# Nanobody design against an acyl carrier protein

The target is an acyl carrier protein from Actinomycetota.

Target sequence: MTTVAEPAQLHDLIADVLDLDPGTVTDADTPATLPAWTSLRHLQLVVTLEEVYAVSFAYEEVRDVPSIGFLRDLLRGKGAAV

Starting nanobody binder, numbered sequentially along the chain: QVQLVESGGGLVQAGGSLRLSCAASGRTSSLKAMGWFRQAPGKEREFVAAIYPRLGSTYYADSVKGRFTISRDNAKNTVYLQMNSLKPEDTAVYYCAAMSEYFSARIAEFYDYWGQGTQVTVSS

Folding the sequences together gives this model.
Amino acid sequence: MTTVAEPAQLHDLIADVLDLDPGTVTDADTPATLPAWTSLRHLQLVVTLEEVYAVSFAYEEVRDVPSIGFLRDLLRGKGAAV
Amino acid sequence: QVQLVESGGGLVQAGGSLRLSCAASGRTSSLKAMGWFRQAPGKEREFVAAIYPRLGSTYYADSVKGRFTISRDNAKNTVYLQMNSLKPEDTAVYYCAAMSEYFSARIAEFYDYWGQGTQVTVSS
């Protein structure tokens, strides 16, 4: 059974990569709502998530990420406890 | 803008322990990851261990997992590599490195700053 104790961990990781304060991102956030989520930061986020959660993304899976919630679901689908 | 200085290397018997230190100075607030790499004579440099200090995540090469521990002293901008159960195969120059952007901590080419290295020699 996967616990939900880690949702804040994903948000804090994402905020740190985007150079935002802890607790400032939500699953509803998108590249449009977070100006700091630039093309470079997107690459950095993908690489960091692969490292932290020991997963691999196909380019097509992460080329267009509509929201943080989508990214959480993608990570869950790959076995990450998020 | 960042200088890294390794210390703690030396000669040790197989089965022994050493603790390496890497002191960072300069614009250290920009650092996202710090790591250790090693290079034995005639071999390519290889990843040993890394830490993302702000995330608390640590990573190890399979060859050292369970024997080596990377840690950080937040107050001193110093990263440590505790090396236990040392083997002759661990003999190498150990390099501290730091990365100012979030990229893979296992890949040497993403590290912006490097120390001069400290020799570790494990005798049988």
């Amino acid at each position: 059974m996967t616990t939900v104790a880690e949702p804040a961990q994903l948000h804090d990781l994402i905020a740190d990569v985007l150079d935002l304060d802890p607790g400032t991102v939500t699953d509803a956030d998108t590249p449009a709502t977070l100006p700091a989520w630039t093309s470079l930061r997107h690459l950095q986020l993908v690489v960091t998530l692969e490292e932290v959660y020991a997963v691999s993304f196909a380019y097509e899976e992460v080329r267009d990420v509509p929201s943080i919630g989508f990214l959480r679901d993608l990570l869950r689908g790959k076995g990450a406890a998020v | 803008q960042v200088q890294l200085v390794e210390s703690g290397g030396g000669l040790v018997q197989a089965g022994g322990s050493l603790r390496l230190s890497c002191a960072a100075s300069g614009r250290t607030s920009s650092l996202k990851a710090m790591g250790w790499f090693r290079q034995a004579p005639g071999k390519e440099r290889e990843f040993v261990a890394a830490i993302y200090p702000r995330l608390g995540s640590t990573y190890y090469a399979d060859s050292v997992k369970g024997r080596f521990t990377i840690s950080r002293d937040n107050a001193k901008n110093t990263v440590y590599l505790q090396m236990n159960s040392l083997k002759p195969e661990d003999t190498a120059v150990y390099y501290c490195a730091a990365m100012s952007e979030y990229f893979s901590a296992r890949i040497a080419e993403f590290y912006d700053y490097w120390g001069q290295g400290t020799q570790v020699t494990v005798s049988s």

Every structure and binding outcome here comes from computation rather than experiment.

1. The first round tries L55R in the binder's CDR2. The starting design has no reliable pose, so L55 has no assignable contacts. If we swap in L55R, is the binder predicted to hold the target any differently? Result: Yes, it loses hold. The variant cannot be placed reliably either, so contacts do not explain the decline.

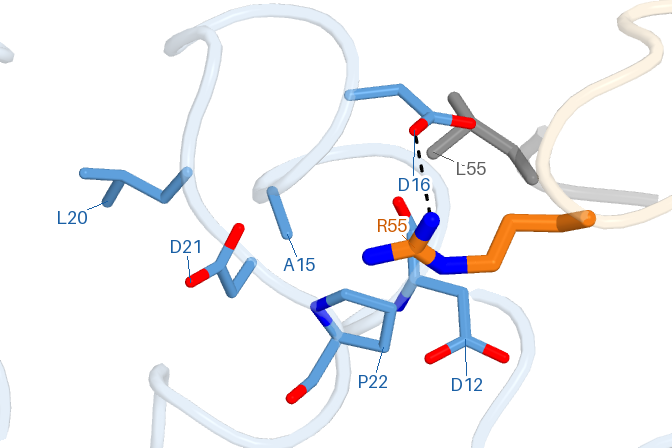
L55R near target D12, A15, D16, L20, D21 and P22, with the old binder laid onto the new pose (old side chain gray, new orange, target residues blue). Dashes in these pictures mark polar contacts in a single prediction; the text counts only contacts that most of the models share.

2. E101F and F103V replace binder CDR3 residues whose partners are likewise unknown. Should we expect them to leave binding intact, or change it? Result: Change it, for the worse in the prediction. The pose remains uncertain, and the effects of the two replacements cannot be separated.

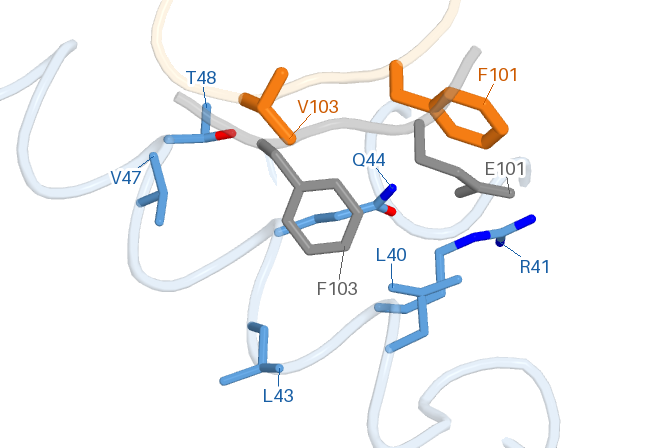
E101F and F103V, with target L40, R41, L43, Q44, V47 and T48.

3. Y52Q exchanges an aromatic ring in the binder's CDR2, also without defined contacts, for a flexible amide. Would it be worth keeping? Result: No, predicted binding declines. No dependable pose emerges to show why, and the starting design remains the best design so far.

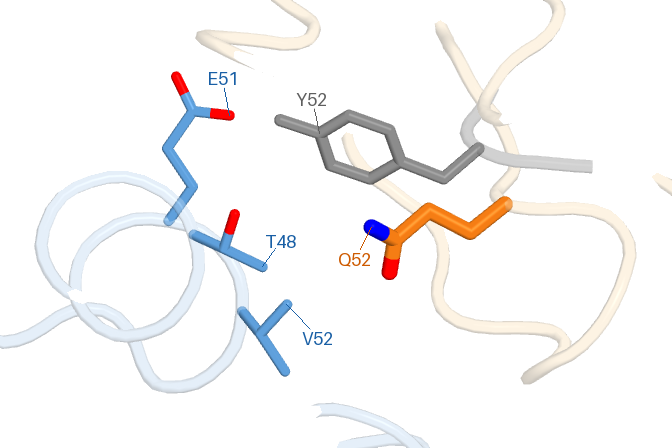
Y52Q, with target T48, E51 and V52.

4. P53V in the binder's CDR2 comes with F103N in CDR3. Neither old residue has an established partner. Is this a pair we would regret ordering? Result: No, it improves predicted binding, and both replacements are carried forward. The binder now has a credible pose, in which V53 makes no consistent contact and N103 only grazes target V47. A change in loop shape may be responsible, but neither replacement can be credited alone.

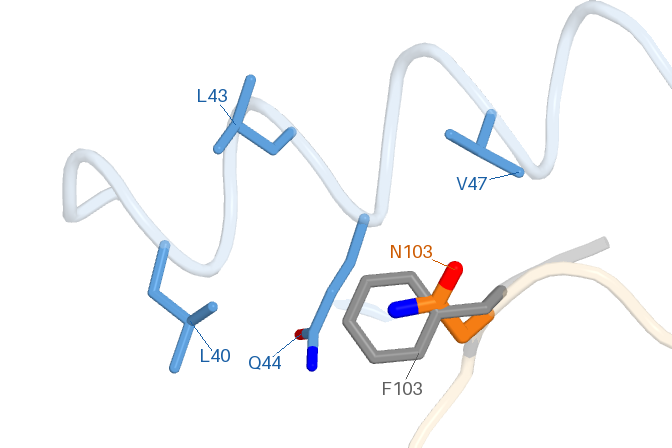
F103N, with target L40, L43, Q44 and V47.

5. R54Q removes the charge from a binder CDR2 arginine that rests against target D16 and forms a salt bridge with it. What is the impact on binding strength? Result: Predicted strength decreases, so R54 stays. The pose becomes uncertain, probably because a neutral amide cannot replace arginine's attraction to the acidic side chain.

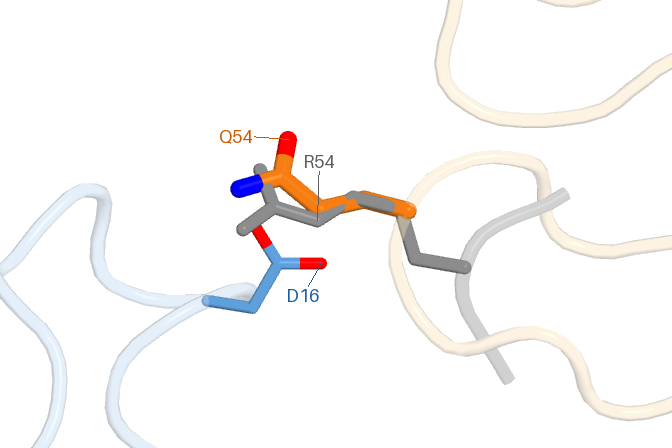
R54Q, with target D16.

6. S104V replaces a binder CDR3 serine that hydrogen-bonds to target E51. Does it raise binding? Result: It doesn't; it lowers predicted binding and is dropped. The binder no longer has a convincing placement. Valine lacks the hydroxyl and adds a branch close to the backbone, and that bulk may crowd target E51.

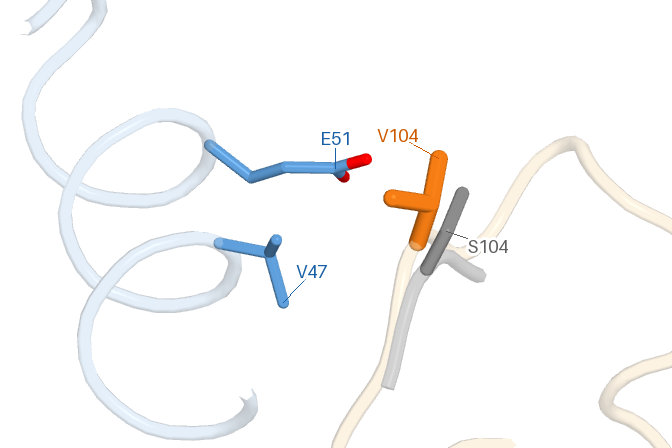
S104V, with target V47 and E51.

7. R106N shortens and neutralizes a binder CDR3 arginine that just brushes target E51. With this swap, does the binder hold on any differently? Result: Yes, its predicted hold is much weaker, and R106 is retained. No reliable pose remains. So light a contact hardly explains the size of the loss, though longer-range attraction to the acidic target may contribute.

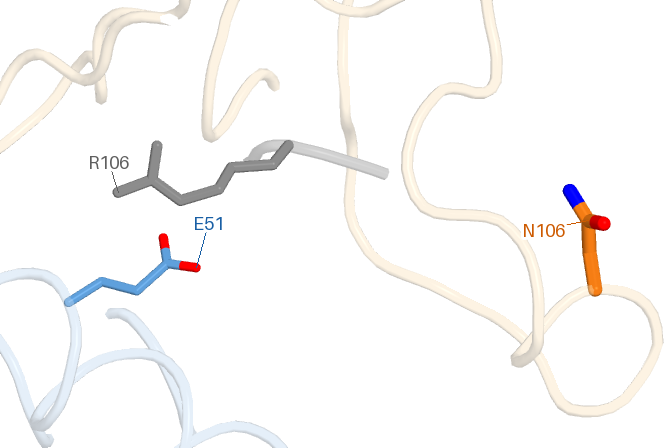
R106N near target E51, with the variant laid onto the earlier design's pose.

8. S57N lengthens a binder CDR2 residue that only just reaches target V52. Should we expect binding to stay intact, or change? Result: Predicted binding changes for the better, and N57 joins the best design so far. It now sits against target V52, suggesting that the extra length closes a small gap while keeping the position polar.

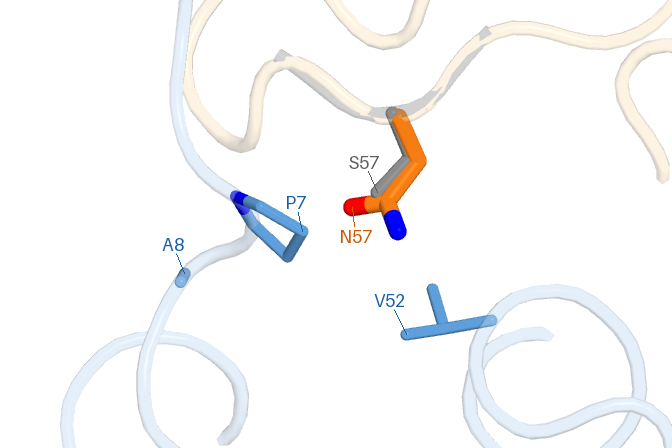
S57N near target P7, A8 and V52, with the old binder laid onto the new pose.

9. Y102I replaces a binder CDR3 tyrosine that hydrogen-bonds to target D16 and lies against target D16, V17 and T48. If adopted, would it be worth keeping? Result: No, computed binding declines sharply. The pose becomes unreliable. Isoleucine is hydrophobic, but probably cannot stand in for a broad ring tipped with a hydrogen-bonding hydroxyl.

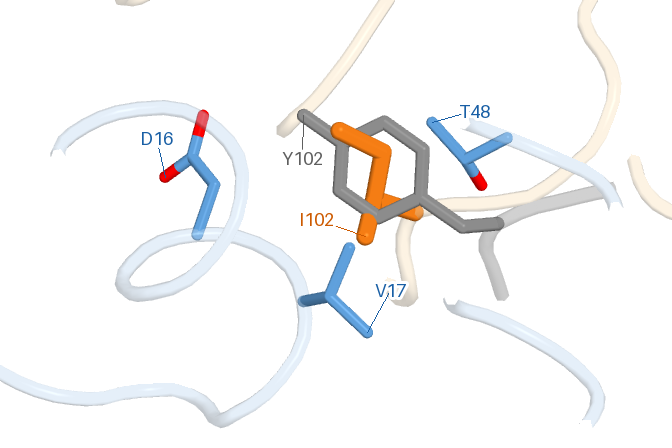
Y102I, with target D16, V17 and T48.

10. Y59H puts a smaller ring in the binder's CDR2, where Y59 leans on target E51 and hydrogen-bonds to its backbone. Would we regret ordering it? Result: Not really; predicted binding is about the same, and Y59 stays. H59 still meets target E51 without the backbone bond, while binder Y52 gains a hydrogen bond to that glutamate. The loss and gain may offset each other.

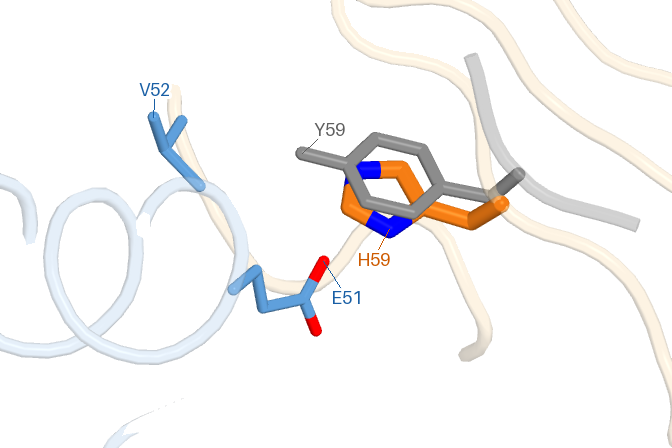
Y59H, with target E51 and V52.

11. Y59L and S104A each remove a binder hydroxyl. Y59 touches target E51 and bonds to its backbone, and S104 also hydrogen-bonds to that residue. How does the pair affect binding strength? Result: Predicted strength increases greatly, and both are carried forward. L59 and A104 nestle against target E51. Binder Y52, L55 and N57 gain packing against target T48, D16 and P7, respectively. Binder K32 loses its salt bridge to target D19, and binder Y102 its packing against target T48. Smaller side chains may let the loops seat better, although the share of each replacement is unknown.

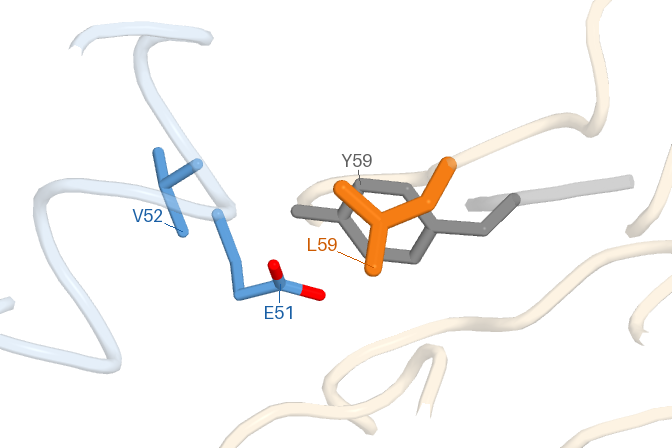
Y59L, with target E51 and V52.

12. N57S and N103I replace two binder asparagines. N57 rests on target P7 and V52, while N103 skims target V47 and T48. If we swap both in, does the binder hold on any differently? Result: Yes, it loses much of its modelled hold, and the pair is discarded. The pose is no longer trustworthy. Round 8 suggests that returning to serine costs packing, but I103 may also contribute.

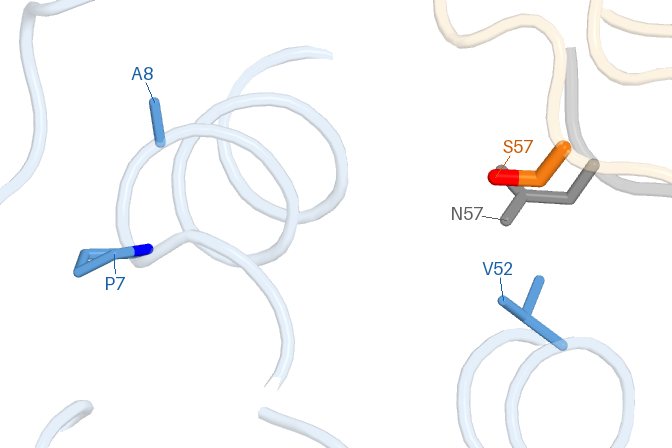
N57S, with target P7, A8 and V52.

13. A108E adds a negative charge at a binder CDR3 position with no lasting target contact. Should we expect it to preserve binding, or change it? Result: Change it, much for the worse in the prediction, so A108 stays. The variant has no dependable pose, and direct contacts offer no explanation. Repulsion from the acidic target and a disturbed loop are both possible.

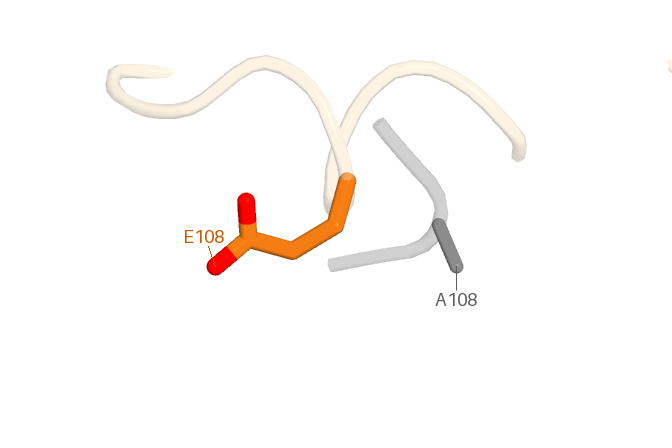
A108E, with no target residue close enough to be drawn.

14. I107T puts a smaller, more polar residue in the binder's CDR3, where I107 has no regular target partner. Would it be worth keeping? Result: Yes, predicted binding improves, making this the best design so far. T107 has no regular partner either, but neighboring binder R106 gains a hydrogen bond to the backbone of target E51. The benefit is probably indirect, through the positioning of the loop.

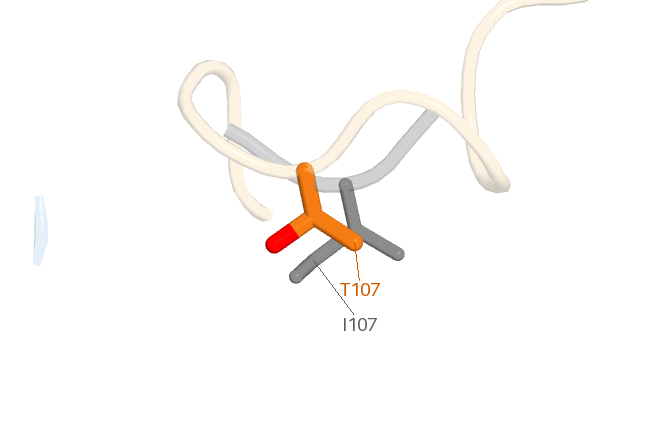
I107T, with no target residue near enough to show.

15. G56D in the binder's CDR2 comes with R106L in CDR3. G56 lightly touches target A5, E6 and P7. R106 engages target E51 through packing, a salt bridge and hydrogen bonds involving each residue's backbone. Would we regret ordering this pair? Result: Probably; predicted binding gets far worse, and neither is kept. The binder cannot be placed with confidence. Losing arginine is a plausible cause, as in round 7, but D56 could also strain the loop or repel target E6.

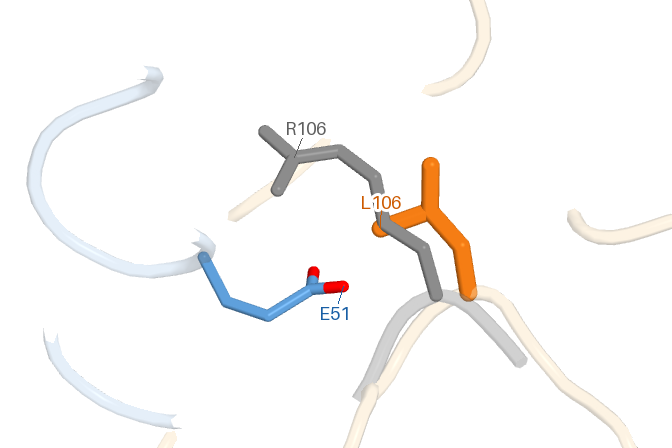
R106L, with target E51.

16. E101H replaces a binder CDR3 glutamate in marginal contact with target Q44. What does it do to binding strength? Result: Computed strength decreases, so E101 stays. H101 keeps the marginal contact, but binder N57 and framework Y80 lose their packing against target P7 and T2, respectively. Binder R106 also loses its bond to the backbone of target E51. These scattered losses suggest a subtle change in seating.

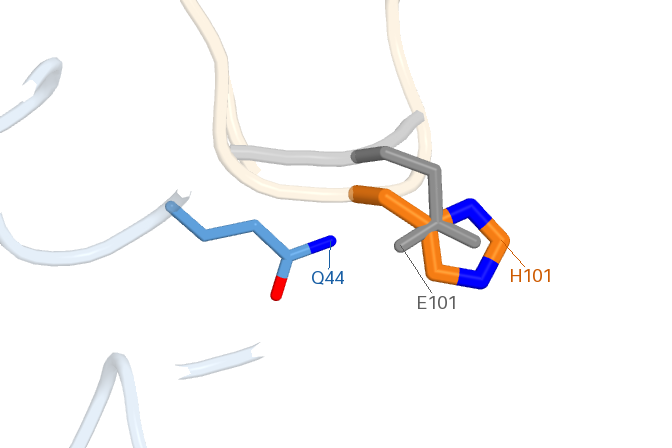
E101H, with target Q44.

17. L55W enlarges a binder CDR2 leucine that fits against target A8, L13 and D16 and shares a backbone-to-backbone hydrogen bond with that alanine. What is the effect on binding strength? Result: Predicted strength decreases, and L55 is retained. The pose shifts, with W55 lying against target D12, L13 and D16 and losing its hold on target A8. Binder K32 gains a salt bridge to target D16, and binder Y52 and N57 gain hydrogen bonds to target E51 and the target V52 backbone. However, binder R54, N57 and Y80 lose packing against target D16, P7 and T2, respectively. Tryptophan seems too bulky to preserve the leucine's fit.

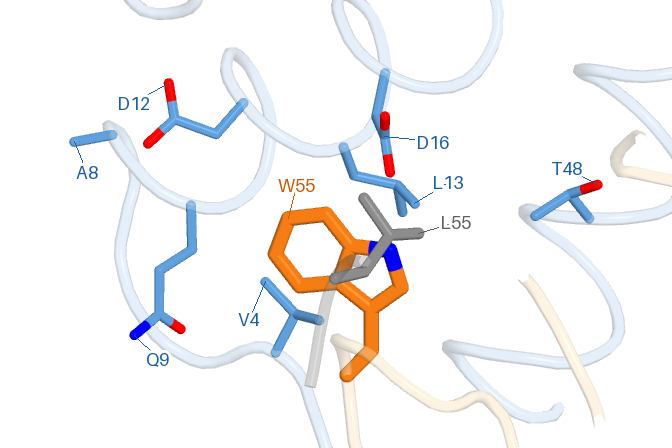
L55W, with target V4, A8, Q9, D12, L13, D16 and T48.

18. E101S and A105R make the binder's CDR3 more positive. E101 grazes target Q44, and the A105 backbone hydrogen-bonds to target E51. Does the pair raise binding? Result: It doesn't; it lowers predicted binding greatly and is dropped. S101 still grazes target Q44, while R105 keeps the backbone bond and adds a salt bridge to target E51. Binder K32 also gains one to target D19. Yet the pose shifts: binder Y52 loses its packing against target E51, and binder L55 loses both packing and its backbone bond with target A8. The new charge pairs apparently cannot make up for the poorer fit, though neither replacement can be blamed alone.

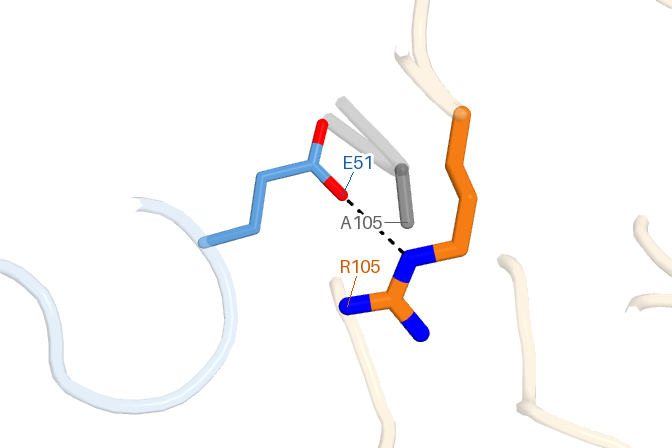
A105R, with target E51.

The best design overall carries P53V, S57N, Y59L, F103N, S104A and I107T. It has a confidently modelled interface and is predicted to bind far better than the start.

Final sequence: QVQLVESGGGLVQAGGSLRLSCAASGRTSSLKAMGWFRQAPGKEREFVAAIYVRLGNTLYADSVKGRFTISRDNAKNTVYLQMNSLKPEDTAVYYCAAMSEYNAARTAEFYDYWGQGTQVTVSS

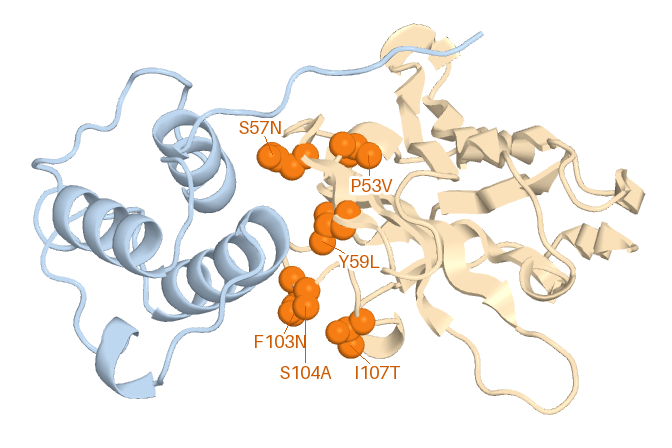
The final complex, with the target pale blue, the binder pale orange and side chains that differ from the start as orange spheres.

The predictions favor a binder that engages target D16 and E51 and packs against the nonpolar surface nearby. Around target D16, they favor a positive charge at binder R54, a hydroxyl-bearing ring at Y102 and a medium-sized hydrophobic side chain at L55, whose backbone pairs with target A8. Around target E51, they favor aromatic Y52 and positive R106 on the binder, supported by the A105 backbone and the compact pair L59 and A104. Binder N57 reaches target P7 and V52, while framework R72 and Y80 meet the target's N-terminus. Threonine is favored over isoleucine at binder position 107, despite making no consistent contact.

The predictions disfavor removing the binder's arginines at 54 and 106 or its rings at 52 and 102, enlarging position 55, branching at 104, histidine at 101 and glutamate at 108. They also disfavor gaining salt bridges at the cost of established packing and backbone hydrogen bonds.